Q: The target is a glycosidase from Gordonia, possibly a single domain of it.

Target sequence: MTTTMRTRFVEDLAPGDRFSVDGLRAVVRSAVPDETGDNLIISLVNSSDERDVITLSLGTKVEIL

Starting antibody Fv, numbered sequentially along each chain: VH: EVQLVESGGGLVQPGGSLRLSCAASGFTSNIGNAHWVRQAPGKGLEWVGALFDDSNLYYNSNLKSRFTISRDTSKNTVYLQMNSLRAEDTAVYYCARAGPISPVRNRLYWGQGTLVTVSS VL: DIQMTQSPSSLSASVGDRVTITCRASESIRSRLSWYQQKPGKAPKLLIYNANNLASGVPSRFSGSGSGTDFTLTISSLQPEDFATYYCKQVRYGLTTFGQGTKVEIK

Predicted structure:
């Protein structure tokens, strides 16, 4: 099976990766777990809505741009 | 103050069913990821499963066929439905829940547990 | 599923001793390992997350190290209140695994 869209677990993102999730488009600066161990705090180089940090649960899939 | 209260534990016969509840209070909004973790008497921690904020469900592969996690967001409550119970399911069942995803606070809160005893 | 194996299963030590507990993952988990402390009758308490980050309010005598598959929790000078069972935990692709635990007993 092949899809026309690439997805990737958020925990596999690397610095410089370009991704989209829930309408947000962004570029990864860094990703580190929070104290729960369930979430990644993702610093962004830039984003489509001017946020520079977001938090996503481990197990989340994002689209690779 | 944030508190989690597990309830619904008790004595049940093998083959029976039981639904545990994890009610949260003191959160400013509905909670994030929720976990069920159990501990048999004198034994270690065993992860049962989780319901993540994005509604994805994850289960311990050994329990997946018999246990189901769900939530009622209007009550800020997460449930564990346990079916076809066996003696080895006897344990204290903890819920652990992350606060809302936010820059303010994001830590895992634990309840005090509810005892489930499966015995004839 | 990833399996987590702790060593030793139990140990006895005196107040003031340096205590080392290890956890081995069956596959690389990068640095995504947490350490928990549990005292009898209580819920687990987080000590270390992301292999070596000390959780808020945890005494500095606790430290963690390692990456990949091999991880270590160290208590630099054991105190009476450190009598407890210690668990490692990992989360990958939404799936959580605990180690089997290490019971630390004070002589």

Every structure and binding outcome discussed here is computed, not measured.

The first mutant is light-chain Y49→E, replacing a framework tyrosine that rests against target D34 and E35. What happens?

A: Predicted binding is far weaker than for the starting design, and no reliable pose emerges. Glutamate probably suffers both from losing the ring and from facing acidic neighbours.

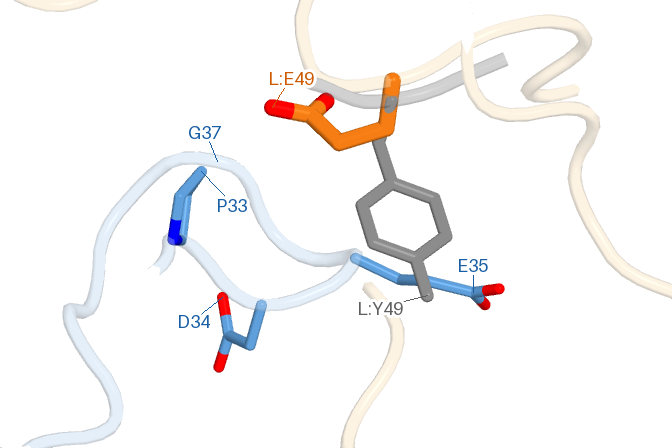
Light-chain Y49→E near target D34 and E35, with the old side chain gray, the new one orange and target residues blue. The close-ups each come from a single predicted structure, whose polar contacts are dashed; the text goes by what most predictions agree on, which may be fewer bonds.

Q: What about light-chain K89→T with V91→Y, in CDR-L3? The lysine hydrogen-bonds to the backbone of target T36, and the valine touches target L58.

A: This scores far below the start, with its placement uncertain. Lost positive charge or added bulk could be responsible.

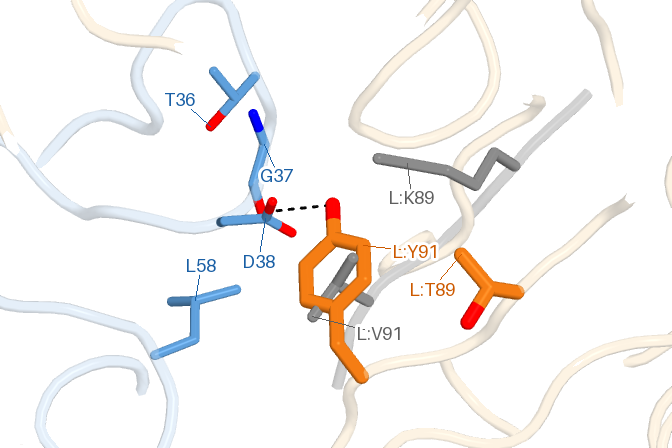
Light-chain K89→T and V91→Y near target T36, D38 and L58.

Q: Next is light-chain Y49→S with Y93→F. Besides Y49's contacts, this involves CDR-L3's Y93, which lies against target F9, E11 and D12 and hydrogen-bonds to the latter pair.

A: Predicted binding is much weaker, again without a dependable pose. One replacement removes a ring and the other a hydroxyl, and their effects cannot be separated.

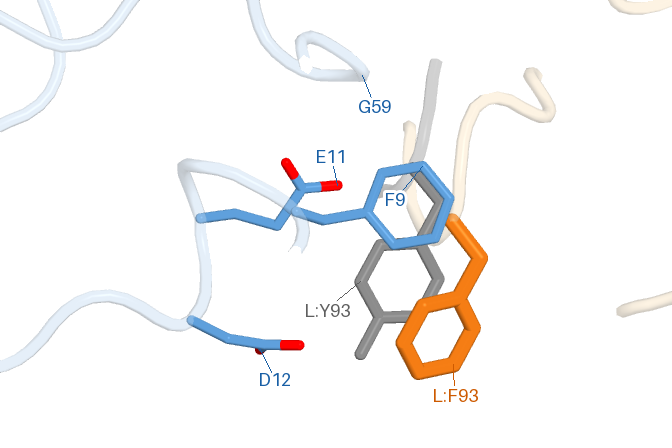
Light-chain Y93→F near target F9, E11 and D12.

Q: And heavy-chain N33→H with H35→R, in CDR-H1? N33 grazes target D38, N39 and S57, while H35 hydrogen-bonds to D38.

A: The mutant scores below the start. The new histidine hydrogen-bonds to target S57 and the arginine forms a salt bridge with D38, but light-chain L46 and K89 lose their contacts with target E35 and T36. The larger side chains may displace that loop.

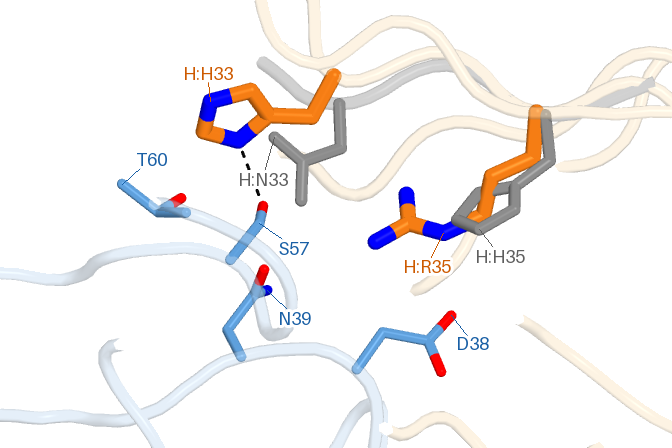
Heavy-chain N33→H and H35→R near target D38 and S57, with the old binder laid onto the new pose.

Q: How does heavy-chain F52→S with light-chain Y49→G fare? F52, in CDR-H2, sits against target S57 and L58, and Y49 against D34 and E35.

A: Predicted binding is weaker. The serine has no lasting contact and the glycine only skims target E35 and T36. Light-chain K89 gains a salt bridge to target D38, apparently too little to offset the missing rings.

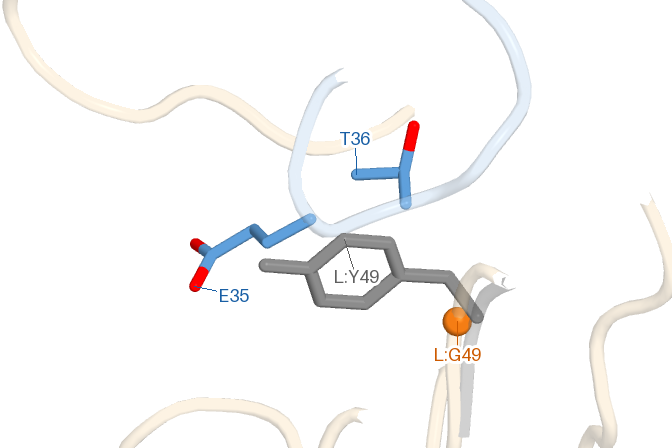
Light-chain Y49→G near target E35 and T36, with the old binder laid onto the new pose.

Q: Now light-chain R30→Q with Y49→K. R30, in CDR-L1, hydrogen-bonds to the backbone of target E11, and Y49 covers the same acidic pair.

A: It scores far below the start and finds no convincing pose. Lysine might seem suited to those acids, but it does not rescue this combination.

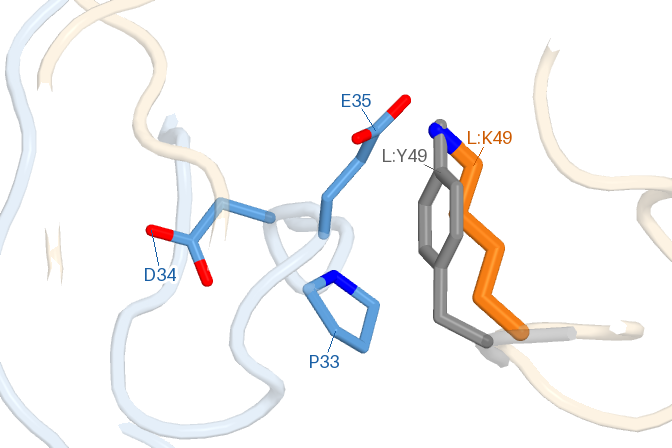
Light-chain Y49→K near target D34 and E35.

Q: What does heavy-chain D54→N do? This CDR-H2 aspartate just brushes target T60.

A: Predicted binding is stronger, and this becomes the current lead. The asparagine only brushes target S57 and T60, so contacts explain little. Shedding a negative charge near an acidic target is a plausible reason.

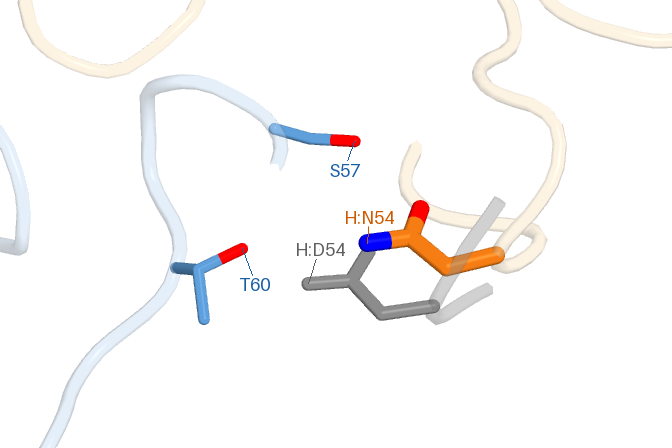
Heavy-chain D54→N near target S57 and T60.

Q: On that lead, what about light-chain Y49→F with V91→L? Y49 still meets target D34 and E35, and V91 touches G37 and L58.

A: This scores below the current lead. Phenylalanine keeps the tyrosine's packing and leucine meets target D38 and L58, but heavy-chain R105 loses a salt bridge to target E35. Either replacement could have unsettled that loop.

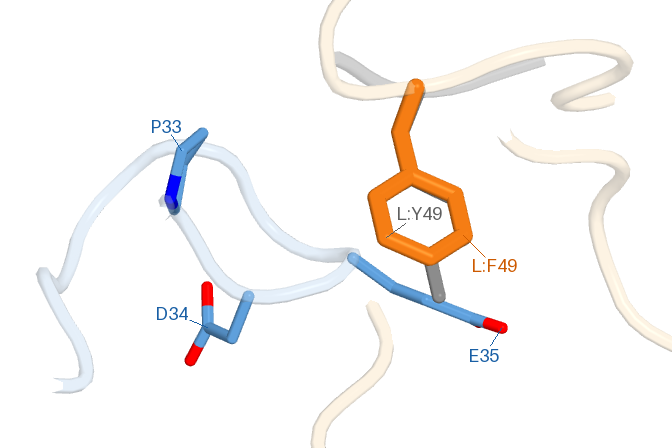
Light-chain Y49→F near target D34 and E35.

Q: Next come heavy-chain N33→P and F52→Y. N33 now hydrogen-bonds to target D38, and F52 contacts D38 and S57.

A: Predicted binding is far weaker, with no trustworthy pose. Proline cannot donate that hydrogen bond and may distort the loop, though the added hydroxyl could also interfere.

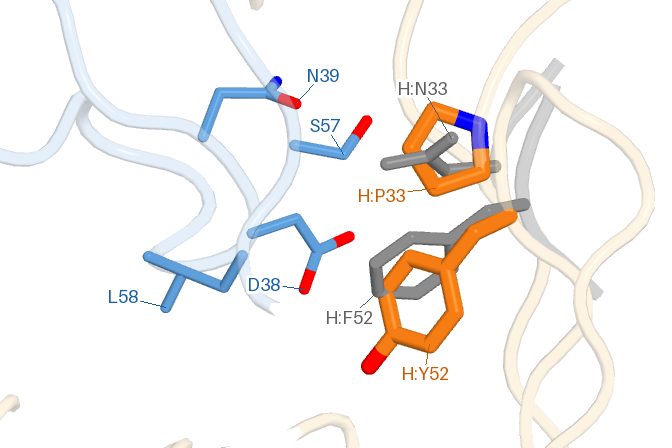
Heavy-chain N33→P and F52→Y near target D38 and S57, with the mutant laid onto the earlier design's pose.

Q: And light-chain V91→Y with Y93→R? V91 adjoins target G37 and L58, and Y93 spans F9, E11 and D12.

A: The pair scores below the current lead. The new tyrosine keeps valine's partners, and the arginine forms a salt bridge with target D12. However, heavy-chain N33 and R105 lose their bonds to target D38 and E35, which may outweigh the gain.

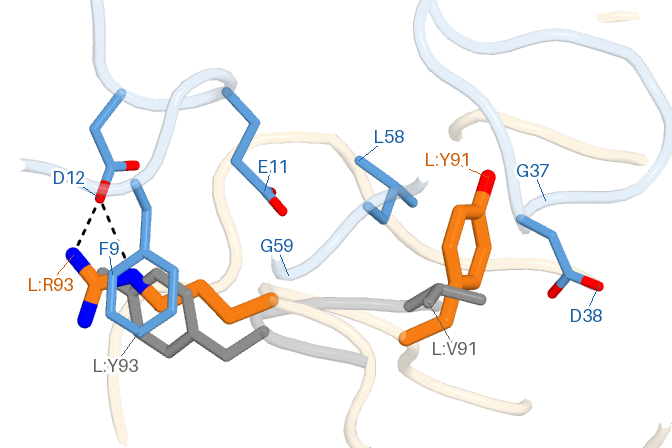
Light-chain V91→Y and Y93→R near target E11, D12, G37 and L58.

Q: What of heavy-chain G99→Y with light-chain R32→L? G99, in CDR-H3, has no stable contact. R32, in CDR-L1, touches target E11 and L40 and hydrogen-bonds to E11's backbone.

A: Predicted binding is about unchanged, so the current lead stays. The tyrosine makes no steady contact, and the leucine settles against target P33. Heavy-chain V104 gains contacts with target I41, V53 and T55, perhaps balancing the loss.

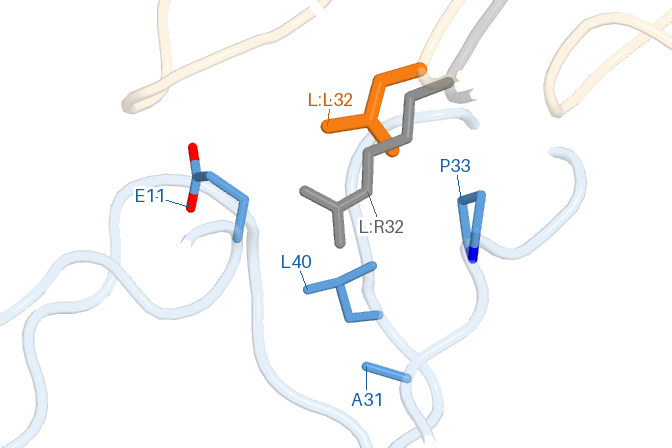
Light-chain R32→L near target E11, P33 and L40.

Q: What if heavy-chain N33→R alone replaces the asparagine that hydrogen-bonds to target D38?

A: It scores below the current lead. Arginine lies against D38 without a hydrogen bond or salt bridge, suggesting that fit matters more here than opposite charge.

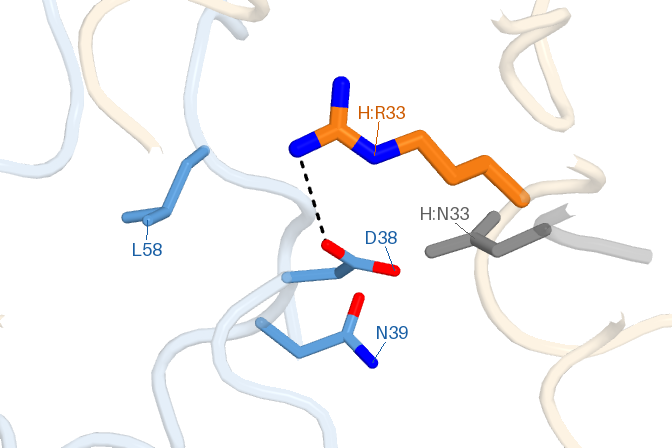
Heavy-chain N33→R near target D38 and N39.

Q: Now heavy-chain N54→L with light-chain Y49→H. N54 lightly touches target S57 and T60, and Y49 packs against D34 and E35.

A: Predicted binding is much weaker. Leucine meets target D22, histidine retains only E35, and heavy-chain N33 and F52 both let go of target D38. A loosened hold on the acidic loop is the likely cost.

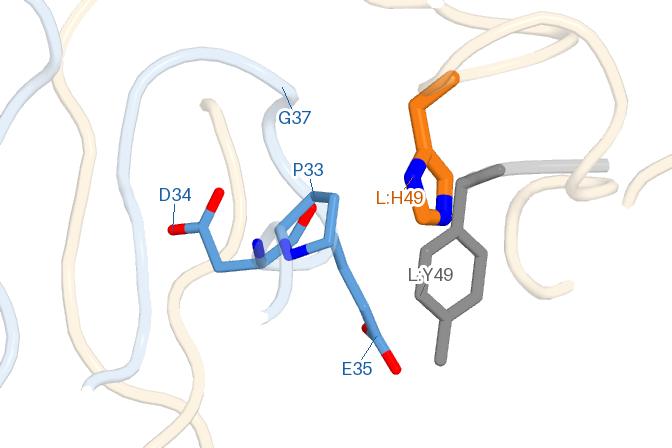
Light-chain Y49→H near target D34 and E35.

Q: How about light-chain Y93→S, at the tyrosine contacting target F9, E11 and D12?

A: This scores below the current lead. Serine keeps the F9 contact and the backbone hydrogen bond to E11, but loses the E11 packing and its hold on D12. A new salt bridge from light-chain R92 to target D12 seems not to compensate.

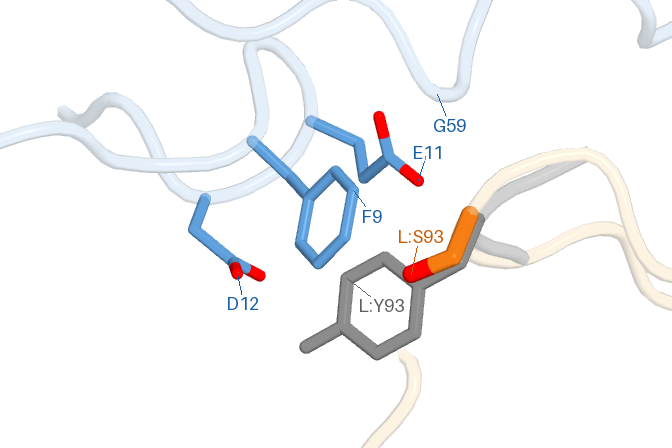
Light-chain Y93→S near target F9, E11 and D12.

Q: Next is heavy-chain I31→S with light-chain G94→M. I31, in CDR-H1, has no steady contact, while G94, in CDR-L3, skims target E11, L58 and G59.

A: Predicted binding is stronger, and both replacements enter the current lead. Methionine packs against target L58, while light-chain R32, N50 and V91 gain contacts along target A31 to P33. Light-chain K89 loses its bond to target T36. Covering the hydrophobic L58 may help, but the serine, though making no steady contact, could contribute too.

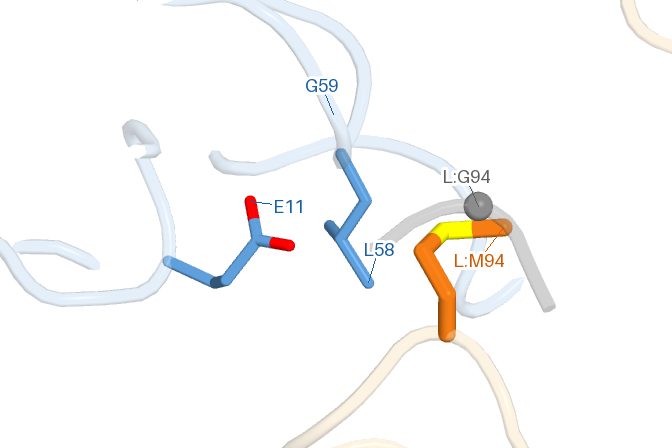
Light-chain G94→M near target E11, L58 and G59.

Q: And heavy-chain Y58→V with light-chain N53→T? Y58, in CDR-H2, now only grazes target L58 and G59, and N53, in CDR-L2, has no lasting contact.

A: The mutant scores above the current lead and takes its place. Neither new residue steadily touches the target, so contacts do not explain the gain.

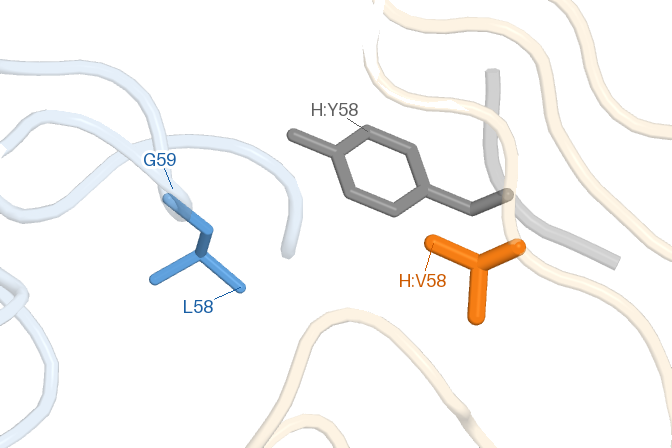
Heavy-chain Y58→V near target L58 and G59.

Q: What about light-chain Y93→L? In this lead, the tyrosine makes only glancing contact with target E11, D12 and L58.

A: Predicted binding is far weaker. Leucine packs against target F9 and E11, but light-chain R32, V91 and R92 lose contacts with target A31, P33 and E11, respectively. The tyrosine may help position its neighbours.

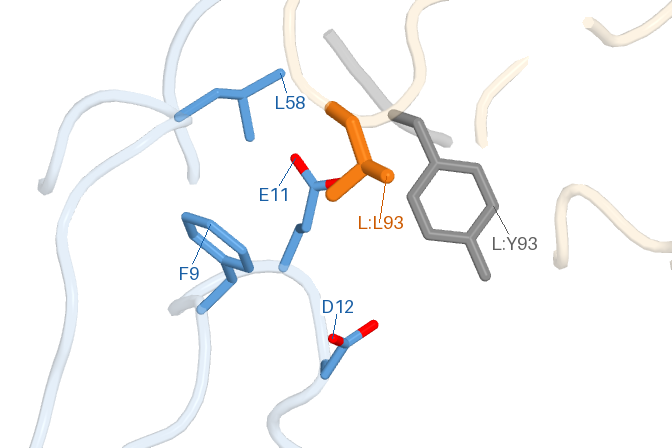
Light-chain Y93→L near target F9, E11 and D12.

Q: And heavy-chain F52→L, where the ring rests on target D38?

A: It scores below the current lead. Leucine leaves D38 and scarcely reaches target L58, so the broad ring probably fills this space better.

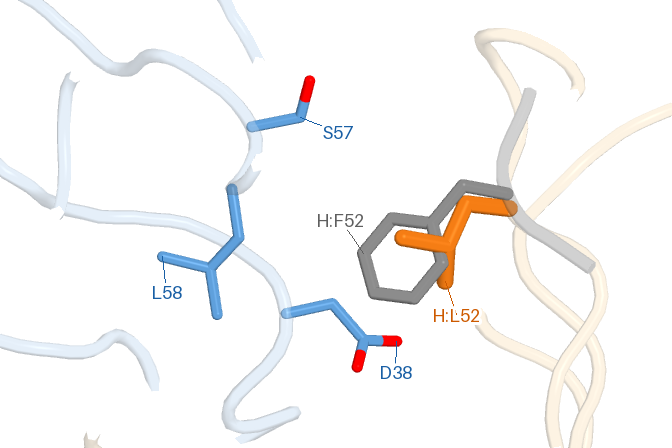
Heavy-chain F52→L near target D38, S57 and L58.

Q: Which design comes out best?

A: The one carrying heavy-chain I31→S, D54→N and Y58→V with light-chain N53→T and G94→M. It scores far above the start, with a confidently modelled interface.

Final sequence: VH: EVQLVESGGGLVQPGGSLRLSCAASGFTSNSGNAHWVRQAPGKGLEWVGALFDNSNLVYNSNLKSRFTISRDTSKNTVYLQMNSLRAEDTAVYYCARAGPISPVRNRLYWGQGTLVTVSS VL: DIQMTQSPSSLSASVGDRVTITCRASESIRSRLSWYQQKPGKAPKLLIYNANTLASGVPSRFSGSGSGTDFTLTISSLQPEDFATYYCKQVRYMLTTFGQGTKVEIK

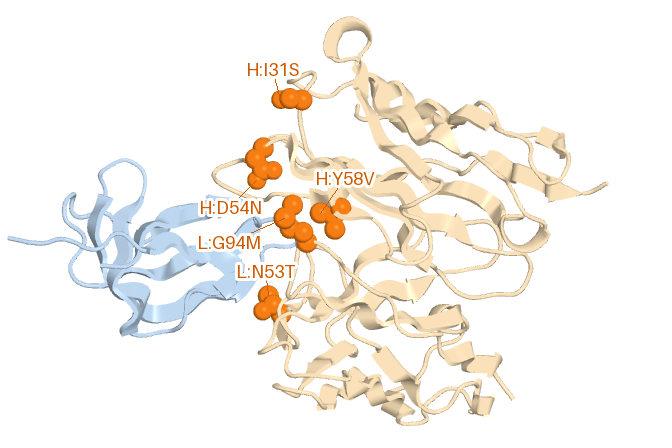
The whole final complex, with the target pale blue, the binder pale orange and side chains that differ from the start as orange spheres.

Q: What does this target want from a binder?

A: The predictions favor a close fit around its acidic stretch from D34 to D38. Target D38 takes compact hydrogen-bond donors at heavy-chain N33 and H35, plus the ring of F52. Target D34 and E35 pair with heavy-chain N106 and R105, respectively, and lie against light-chain Y49. Hydrophobic light-chain L46 and heavy-chain L108 cover target E35 and T36.

Around target E11 to L13, light-chain R30, R32 and R92 supply backbone hydrogen bonds, with R92 also pairing with D12, although R32 can give way in one combination. Light-chain N50 and V91 meet target P33. At target L58, the favored design has hydrophobic light-chain M94 against the residue and neutral heavy-chain N54 bonded to its backbone.

The predictions argue against acids at light-chain 49 or heavy-chain 54, and against trading the rings of heavy-chain F52 or light-chain Y93 for smaller side chains. Every mutant replacing light-chain Y49 scores lower, though most carry another replacement. Adding arginine simply because the target is acidic is also disfavored, since each mutant that does so has weaker predicted binding.